Engineer: The target is a resolvase/invertase-type recombinase catalytic domain-containing protein from Eubacteriales.

Target sequence: MNQHKRVWIYCRVANTDTIELENQKRLLVDYSEQKGFEVVGITAEIAHGASIKRRGMADVFSAASKRRIDILLVVNPARITRKISEFLYCVKKLNGYGVEILTPTSGVVGLPEADFYARIAGIAKNMKG

Starting minibinder: DRVEDVDGDRVFLLETPEGDVVVVIARRSIGRAVDRLIRRLLRRARRRRMSAEEVMRLVRRRVKGVRVLIFPPD

Here is the predicted structure of the unmutated complex.
């Protein structure tokens, strides 16, 4: 089934592991090609995941608010933030702009859906641990 | 195994031995039986020191209508 979704790719590593940053980018570009997505932006940054307040994520939110993307593509939720409450709020905010967060899944024989685990309606909470 | 209610959802957390955090998200109105099932499964997963993928497969097999997220270490 052909879907013409506009995708923003976001990659992040917490240290100067540029090999891992390139691995994330390559995986997400390949995934986008497999799905027929139109990649409209790629952000890759070195930053700690303890806060979502980063220039790369600000760029993502800006593009989303301008209705330029349909999907934010990351390898896993922790790339966006390691604070679960921030992540859940991010999902709500992006969904408000019509943007879904998508993470590729490991291949499973007979798997019927793309990975939409990041779509969570109306949640924001502060994790204390 | 933390459990919190956030804006119409219940959120269950399990940290695995490898440092992954498995997040199970269900509607606030899931009822006591489903809540108790989720808690029981996560306690079992902790006792057996399951990986995040094993926990995800276990929860998905046993519980309908939930979302499962995995937050790996930074």

Analyst: All structures and binding outcomes here come from computed models of the complex, not from measurements.

Engineer: The binder's Phe71, on strand 4, rests against target Pro77, Ala78, Ile84 and Phe87. Is F71V worth making?

Analyst: Probably not; binding is predicted to fall. The mutant has no reliable placement on the target. Valine is likely too short to span the nonpolar patch that the ring covers.

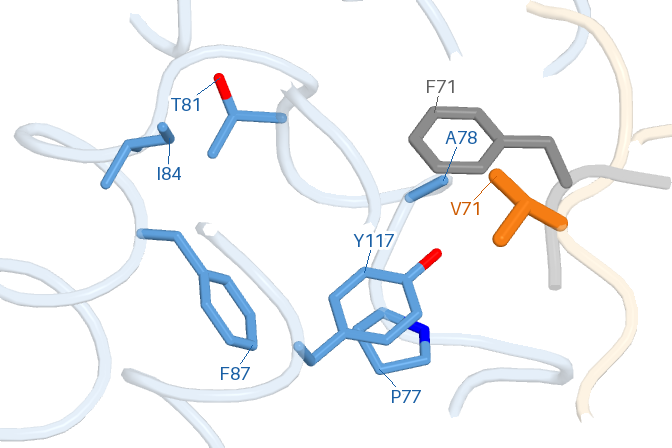
F71V near target Pro77, Ala78, Ile84 and Phe87, with the old side chain gray, the new one orange and target residues blue. Each close-up shows one of several predicted models, with close polar atoms joined by dashes; the text counts only contacts that most of the models share.

Engineer: Binder Val6 on strand 1 touches target Ile123, while binder Glu53 on helix 2 has no steady partner. Could V6A/E53D give a tighter hold?

Analyst: No, the predicted hold stays similar. The binder shifts, its Ala6 grazing target Leu88 and its Asp9 meeting target Arg119, while its Asp53 remains free. The new contacts may offset the lost one.

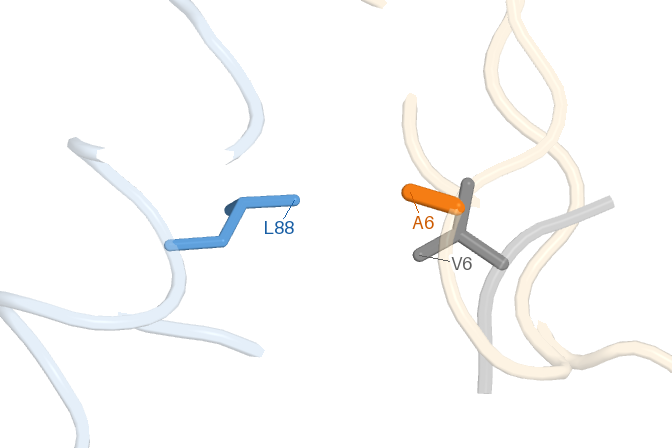
V6A beside target Leu88, with the old binder laid onto the new pose.

Engineer: The binder's terminal Asp74 forms salt bridges with target Arg12 and Arg79, touches Ala14 and Arg82, and hydrogen-bonds to the Gly49 backbone. Is D74K a gain, a loss or neutral?

Analyst: A predicted loss, with no convincing bound arrangement. Lysine puts a positive charge among the target's arginines, probably turning attraction into repulsion.

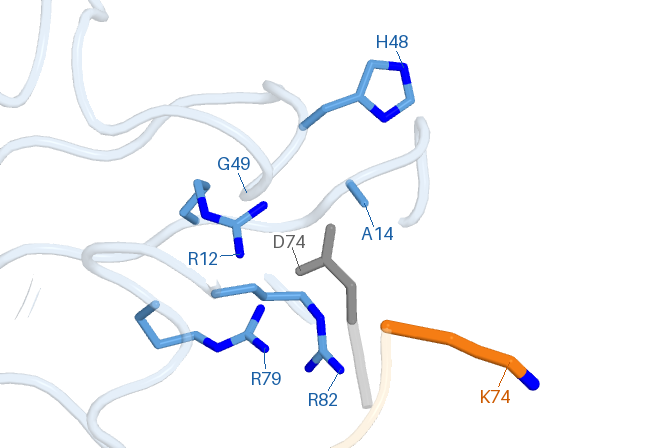
D74K laid onto the earlier pose, near target Arg12, Gly49, Arg79 and Arg82.

Engineer: Binder Arg2, on strand 1, makes no lasting target contact. Is R2Y an upgrade or a downgrade?

Analyst: Neither; it is modelled as a sideways move. The pose shifts, but tyrosine finds no partner either, which may be why the swap matters little.

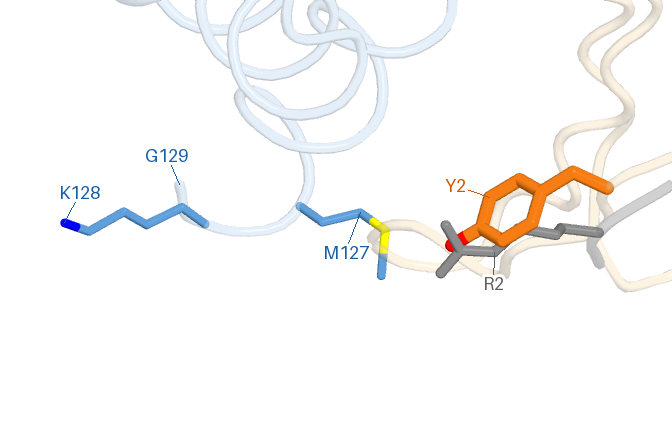
R2Y with target Met127, Lys128 and Gly129.

Engineer: Pro73, in the binder's tail, only brushes target Arg79 and Arg82. Summarise what P73L does to binding.

Analyst: Reduced binding is predicted, and the placement becomes uncertain. Such faint contacts hardly explain that. Proline's rigidity may help position its binder neighbours, Pro72 and Asp74.

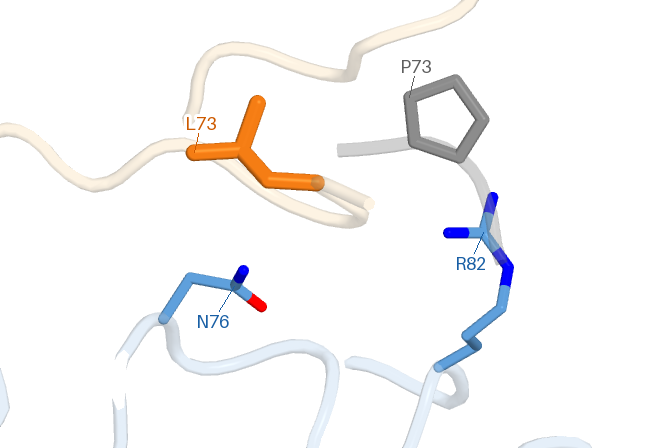
P73L laid onto the earlier pose, beside target Asn76 and Arg82.

Engineer: Neither binder Val21 on strand 3 nor Val68 on strand 4 steadily touches the target. Does V21L/V68F reduce affinity?

Analyst: No, predicted affinity stays about as it is. In a shifted pose, binder Leu21 meets target Ile84, while binder Phe68 stays unengaged. Binder Val6 gains target Ser85 and Leu88, and the binder's Phe71 backbone hydrogen-bonds to target Arg82. These added contacts bring no clear benefit.

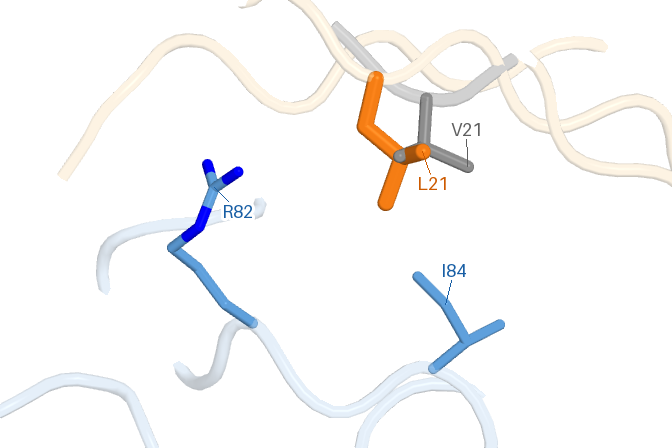
V21L beside target Arg82 and Ile84.

Engineer: Binder Leu69, on strand 4, lies against target Phe87. I'm thinking about L69N. Worth it?

Analyst: Probably not; weaker binding is expected, and the starting design remains the current lead. No dependable pose emerges. A polar amide is probably a poor substitute for leucine against an aromatic ring.

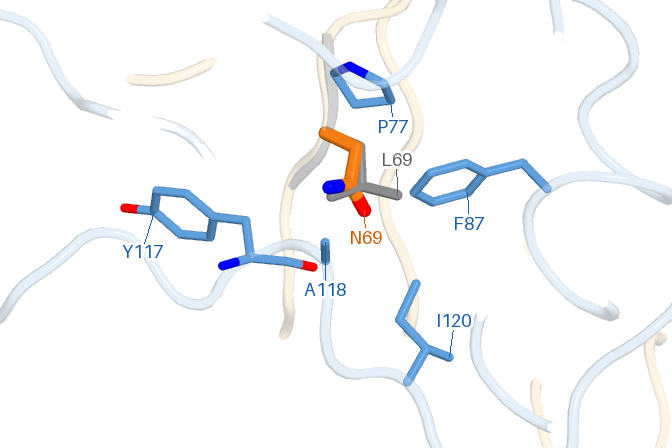
L69N laid onto the earlier pose, near target Pro77, Phe87 and Tyr117.

Engineer: Binder Leu13, on strand 2, grazes target Ile84 and Met127, and binder Val21 has no steady partner. Could L13T/V21R tighten the hold?

Analyst: Yes, a far tighter hold is predicted, and this becomes the current lead. Binder Arg21 hydrogen-bonds to the backbone of target Arg82, while binder Thr13 just brushes target Ile84. The pose shifts: binder Val6 gains target Ser85 and Leu88, binder Leu69 gains target Pro77, and binder Phe71 leaves target Ile84. The new hydrogen bond may anchor this arrangement, but the swaps come together, so neither gets sole credit.

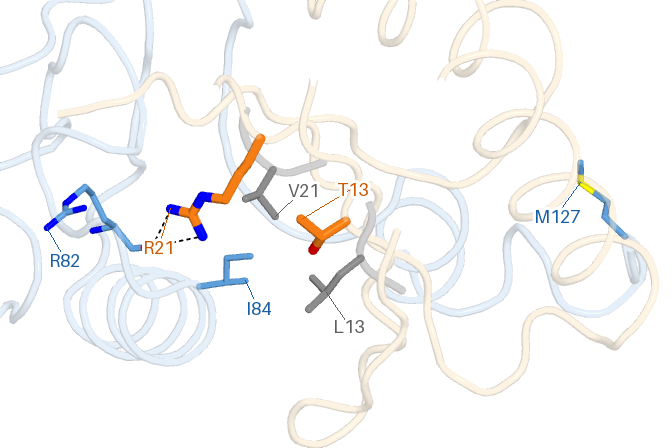
L13T/V21R with target Arg82, Ile84 and Met127.

Engineer: Binder Asp9, on strand 2, scarcely reaches target Leu88 and Lys92. Label D9W as gain, loss or neutral.

Analyst: A predicted gain, so it joins the current lead. Trp9 lies against target Leu88, Leu111 and Pro112. Binder Ile25 also picks up target Pro112, binder Arg67 meets target Gly110, and binder Phe71 regains target Ile84. The broad indole ring likely covers nonpolar surface that a small, charged aspartate suits poorly.

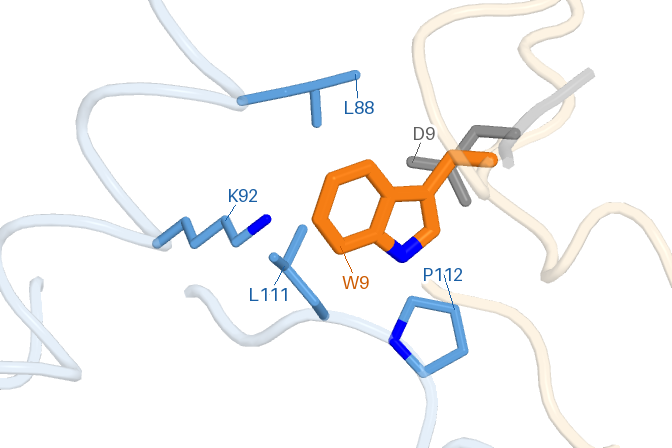
D9W among target Leu88, Lys92, Leu111 and Pro112.

Engineer: Binder Phe71 again sits against target Pro77, Ala78, Ile84 and Phe87. Is F71Y an upgrade or a downgrade?

Analyst: A large downgrade in predicted binding. Tyr71 keeps target Pro77, Ala78 and Ile84 but trades Phe87 for Arg82. Binder Ile25 and Arg67 both lose target Pro112, and the arginine also loses target Gly110. The added hydroxyl may fit this nonpolar site badly. With valine also unfavorable, the site seems to need phenylalanine's size without extra polarity.

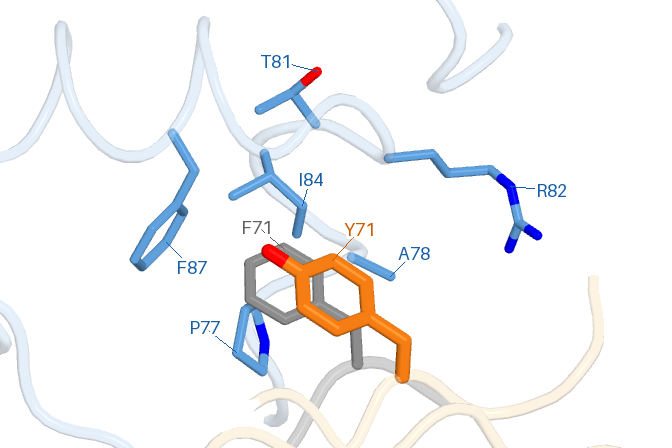
F71Y with target Pro77, Ala78, Arg82, Ile84 and Phe87.

Engineer: Binder Ile25, on strand 3, contacts target Leu88 and Pro112. What is the binding consequence of I25R?

Analyst: Sharply reduced binding is predicted, with no trustworthy pose. A long, charged side chain probably cannot be accommodated between these nonpolar residues.

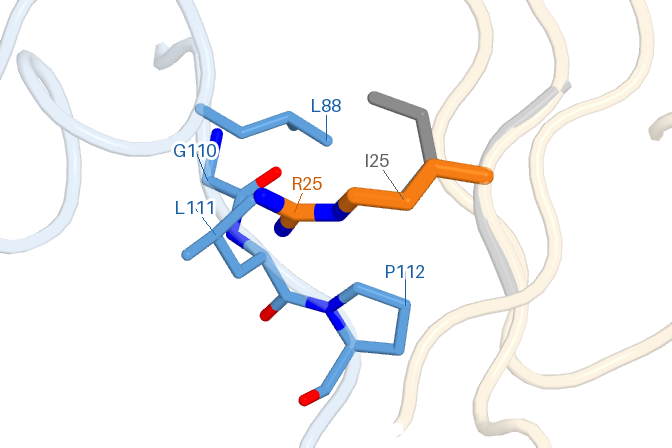
I25R laid onto the earlier pose, near target Leu88, Leu111 and Pro112.

Engineer: Binder Val34, in helix 1, has no stable contact with the target. Does V34F reduce affinity?

Analyst: Yes, it lowers predicted affinity. Phe34 makes no steady contact either, so the contacts offer no explanation. The bulkier ring might disturb the binder's own packing.

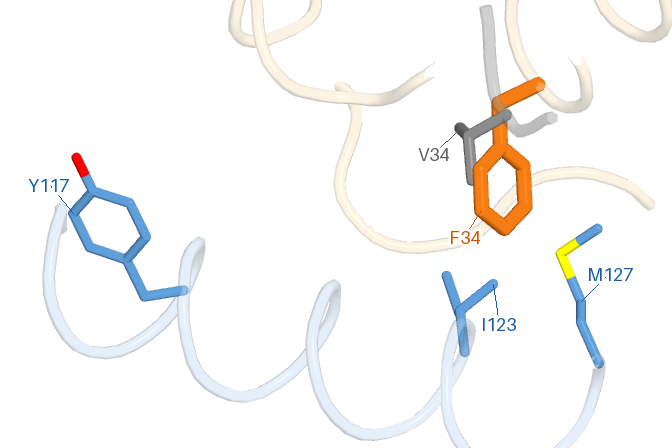
V34F with target Tyr117, Ile123 and Met127.

Engineer: Binder Arg21 hydrogen-bonds to the backbone of target Arg82, though their positive charges lie close together. Is R21P worth it?

Analyst: Probably not; binding is predicted to fall steeply. Pro21 has no steady target contact, and the backbone bond from binder Pro72 to target Arg82 disappears too. Proline cannot donate arginine's hydrogen bond and may also distort strand 3, so the drop need not reflect that bond alone.

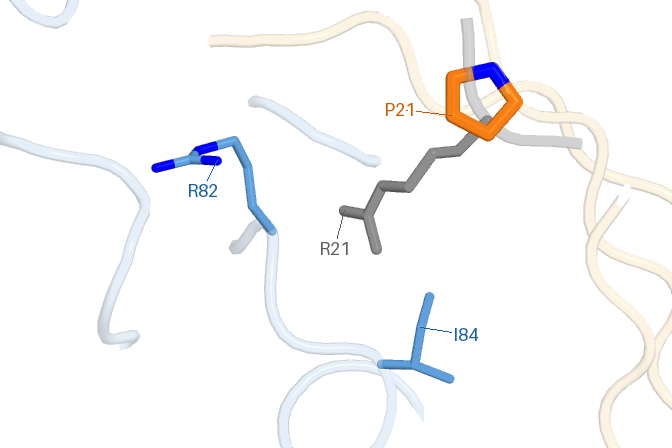
R21P beside target Arg82 and Ile84.

Engineer: Binder Arg27, on strand 3, skims target Pro112 and Glu113. Binder Asp74 still pairs with target Arg12 and Arg79 and touches Arg82. Could R27D/D74V give a tighter hold?

Analyst: No, a looser hold is predicted. Asp27 skims the same residues, but Val74 loses the aspartate's contacts. Binder Phe71 also leaves target Ile84, and binder Pro72 loses its bond to target Arg82. The missing salt bridges are a likely cause, consistent with D74K, though an acid near target Glu113 could contribute.

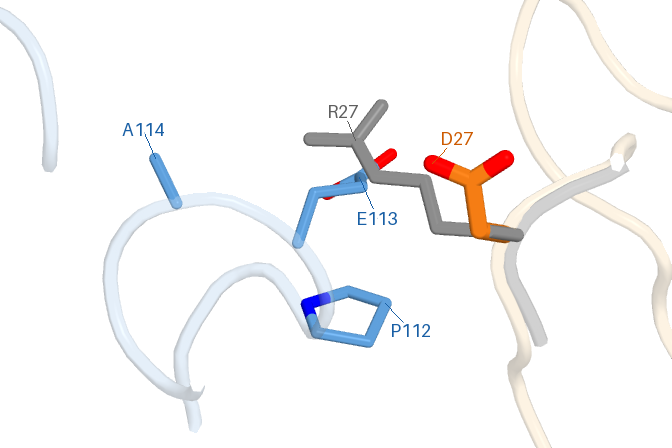
R27D near target Pro112, Glu113 and Ala114.

Engineer: Gly65, in a binder loop, lightly touches target Pro112 and Phe116. Is G65M a gain, a loss or neutral?

Analyst: Neutral, by prediction. Met65 settles against target Phe116, but that packing may only repay the loss of glycine's backbone freedom.

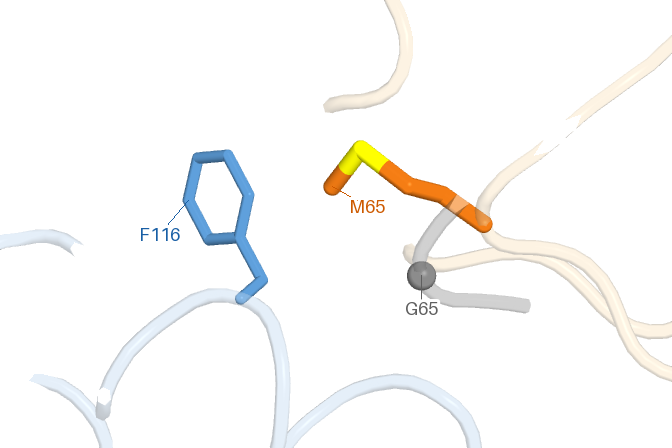
G65M beside target Phe116.

Engineer: In the same loop, binder Lys64 grazes target Phe116. Is K64L an upgrade or a downgrade?

Analyst: A predicted downgrade. Leu64 only brushes target Phe116 and Ile123, which leaves the cause unclear. It may add a nonpolar side chain without burying it.

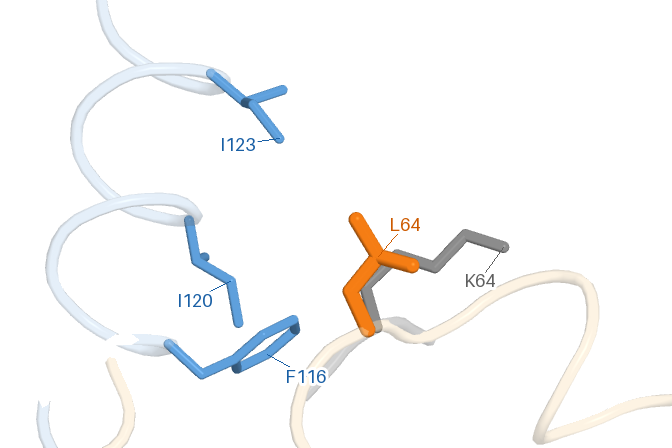
K64L with target Phe116, Ile120 and Ile123.

Engineer: Binder Arg67, on strand 4, lies along target Gly110, Leu111 and Pro112. Summarise the effect of R67V.

Analyst: Essentially unaltered binding is expected. Val67 keeps those partners, and binder Phe71 adds a contact with target Arg82. Position 67 seems to supply packing that needs no charge.

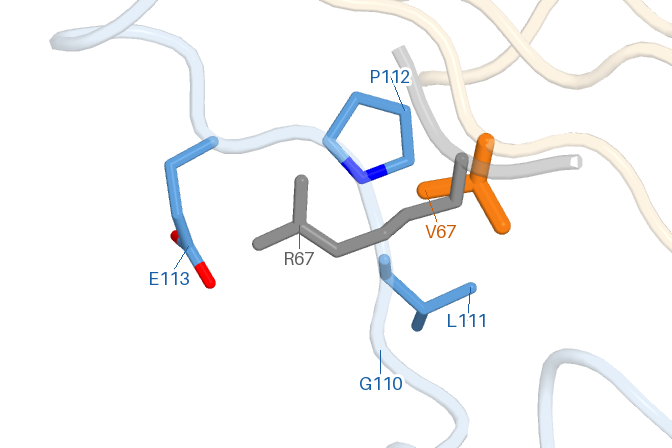
R67V along target Gly110, Leu111 and Pro112.

Engineer: Binder Arg27 has only glancing contact with target Pro112 and Glu113. Does R27Y reduce affinity?

Analyst: No, computed affinity is about the same. Tyr27 rests on target Pro112, Glu113 and Ala114. New hydrogen bonds join the binder's Lys64 backbone to target Tyr117, and binder Arg67 to the target's Leu111 backbone. These contacts may be too exposed to water to add much.

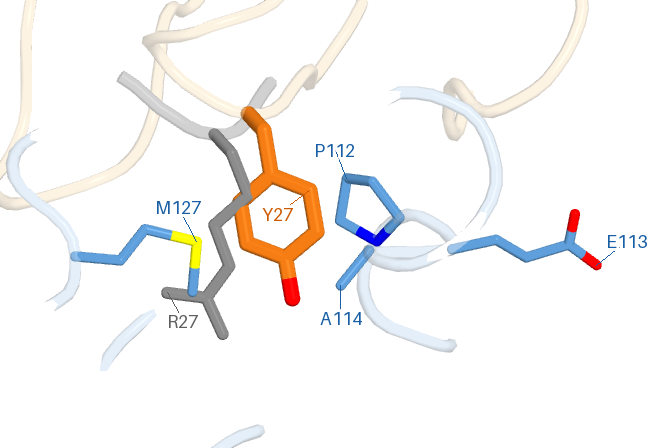
R27Y near target Pro112, Glu113 and Ala114.

Engineer: Binder Ile25 sits against target Leu88 and Pro112 in the current lead. I'm considering I25V. Worth it?

Analyst: Probably, yes. A gain in binding is predicted, and the swap is kept. Val25 contacts target Leu111 and Pro112, giving up Leu88, while binder Phe71 loses target Ile84. Given the arginine result, space here seems limited, and a smaller nonpolar residue may seat the target loop more comfortably.

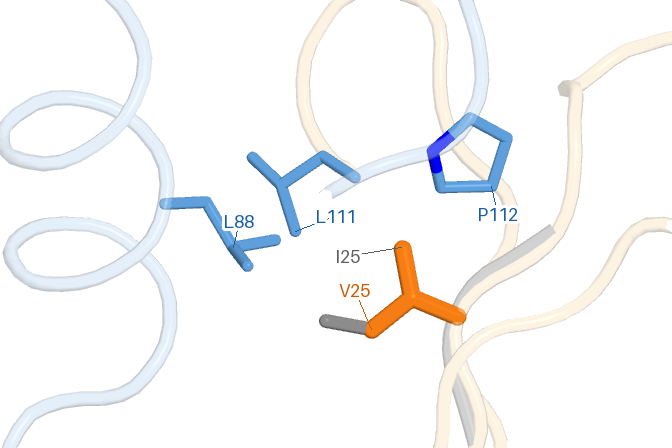
I25V with target Leu88, Leu111 and Pro112, the old binder laid onto the new pose.

Engineer: Which mutant is best overall?

Analyst: D9W/L13T/V21R/I25V, which has a confidently modelled interface and is predicted to bind far better than the start.

Its sequence: DRVEDVDGWRVFTLETPEGDRVVVVARRSIGRAVDRLIRRLLRRARRRRMSAEEVMRLVRRRVKGVRVLIFPPD

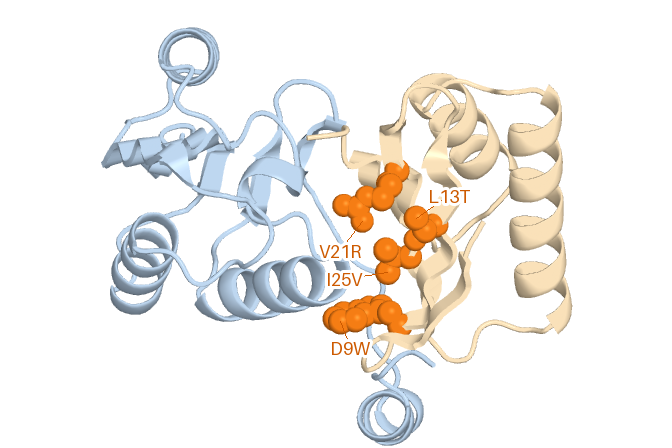
The whole final complex, with the target pale blue, the binder pale orange and side chains that differ from the start as orange spheres.

Engineer: What does this target want from a binder?

Analyst: The predictions favor a well-fitted nonpolar sheet face with polar anchors alongside. Binder Phe71 covers target Pro77, Ala78 and Phe87, supported by binder Leu69 on target Phe87 and binder Val23 on target Ile84. A large aromatic at binder position 9 reaches target Leu88, Lys92, Leu111, Pro112 and Ala114, with tryptophan also hydrogen-bonding to the Pro112 backbone. Beside it, binder position 25 does best with a compact valine.

For anchors, they favor an acid at binder position 74, facing target Arg12 and Arg79, with proline kept at binder position 73. Binder Arg21, introduced together with Thr13, bonds to the backbone of target Arg82, a residue also held by the backbone of binder Pro72.

On the binder, the predictions argue against shrinking Phe71 or adding a hydroxyl to it, a polar residue at 69, arginine at 25, proline at 21 and a positive charge at 74. Phenylalanine at 34 and leucine at 64 also fare worse despite little or no target contact. Extra packing at 27 or 65 leaves predicted binding about the same, so fit at the central patches appears to matter more than added contact.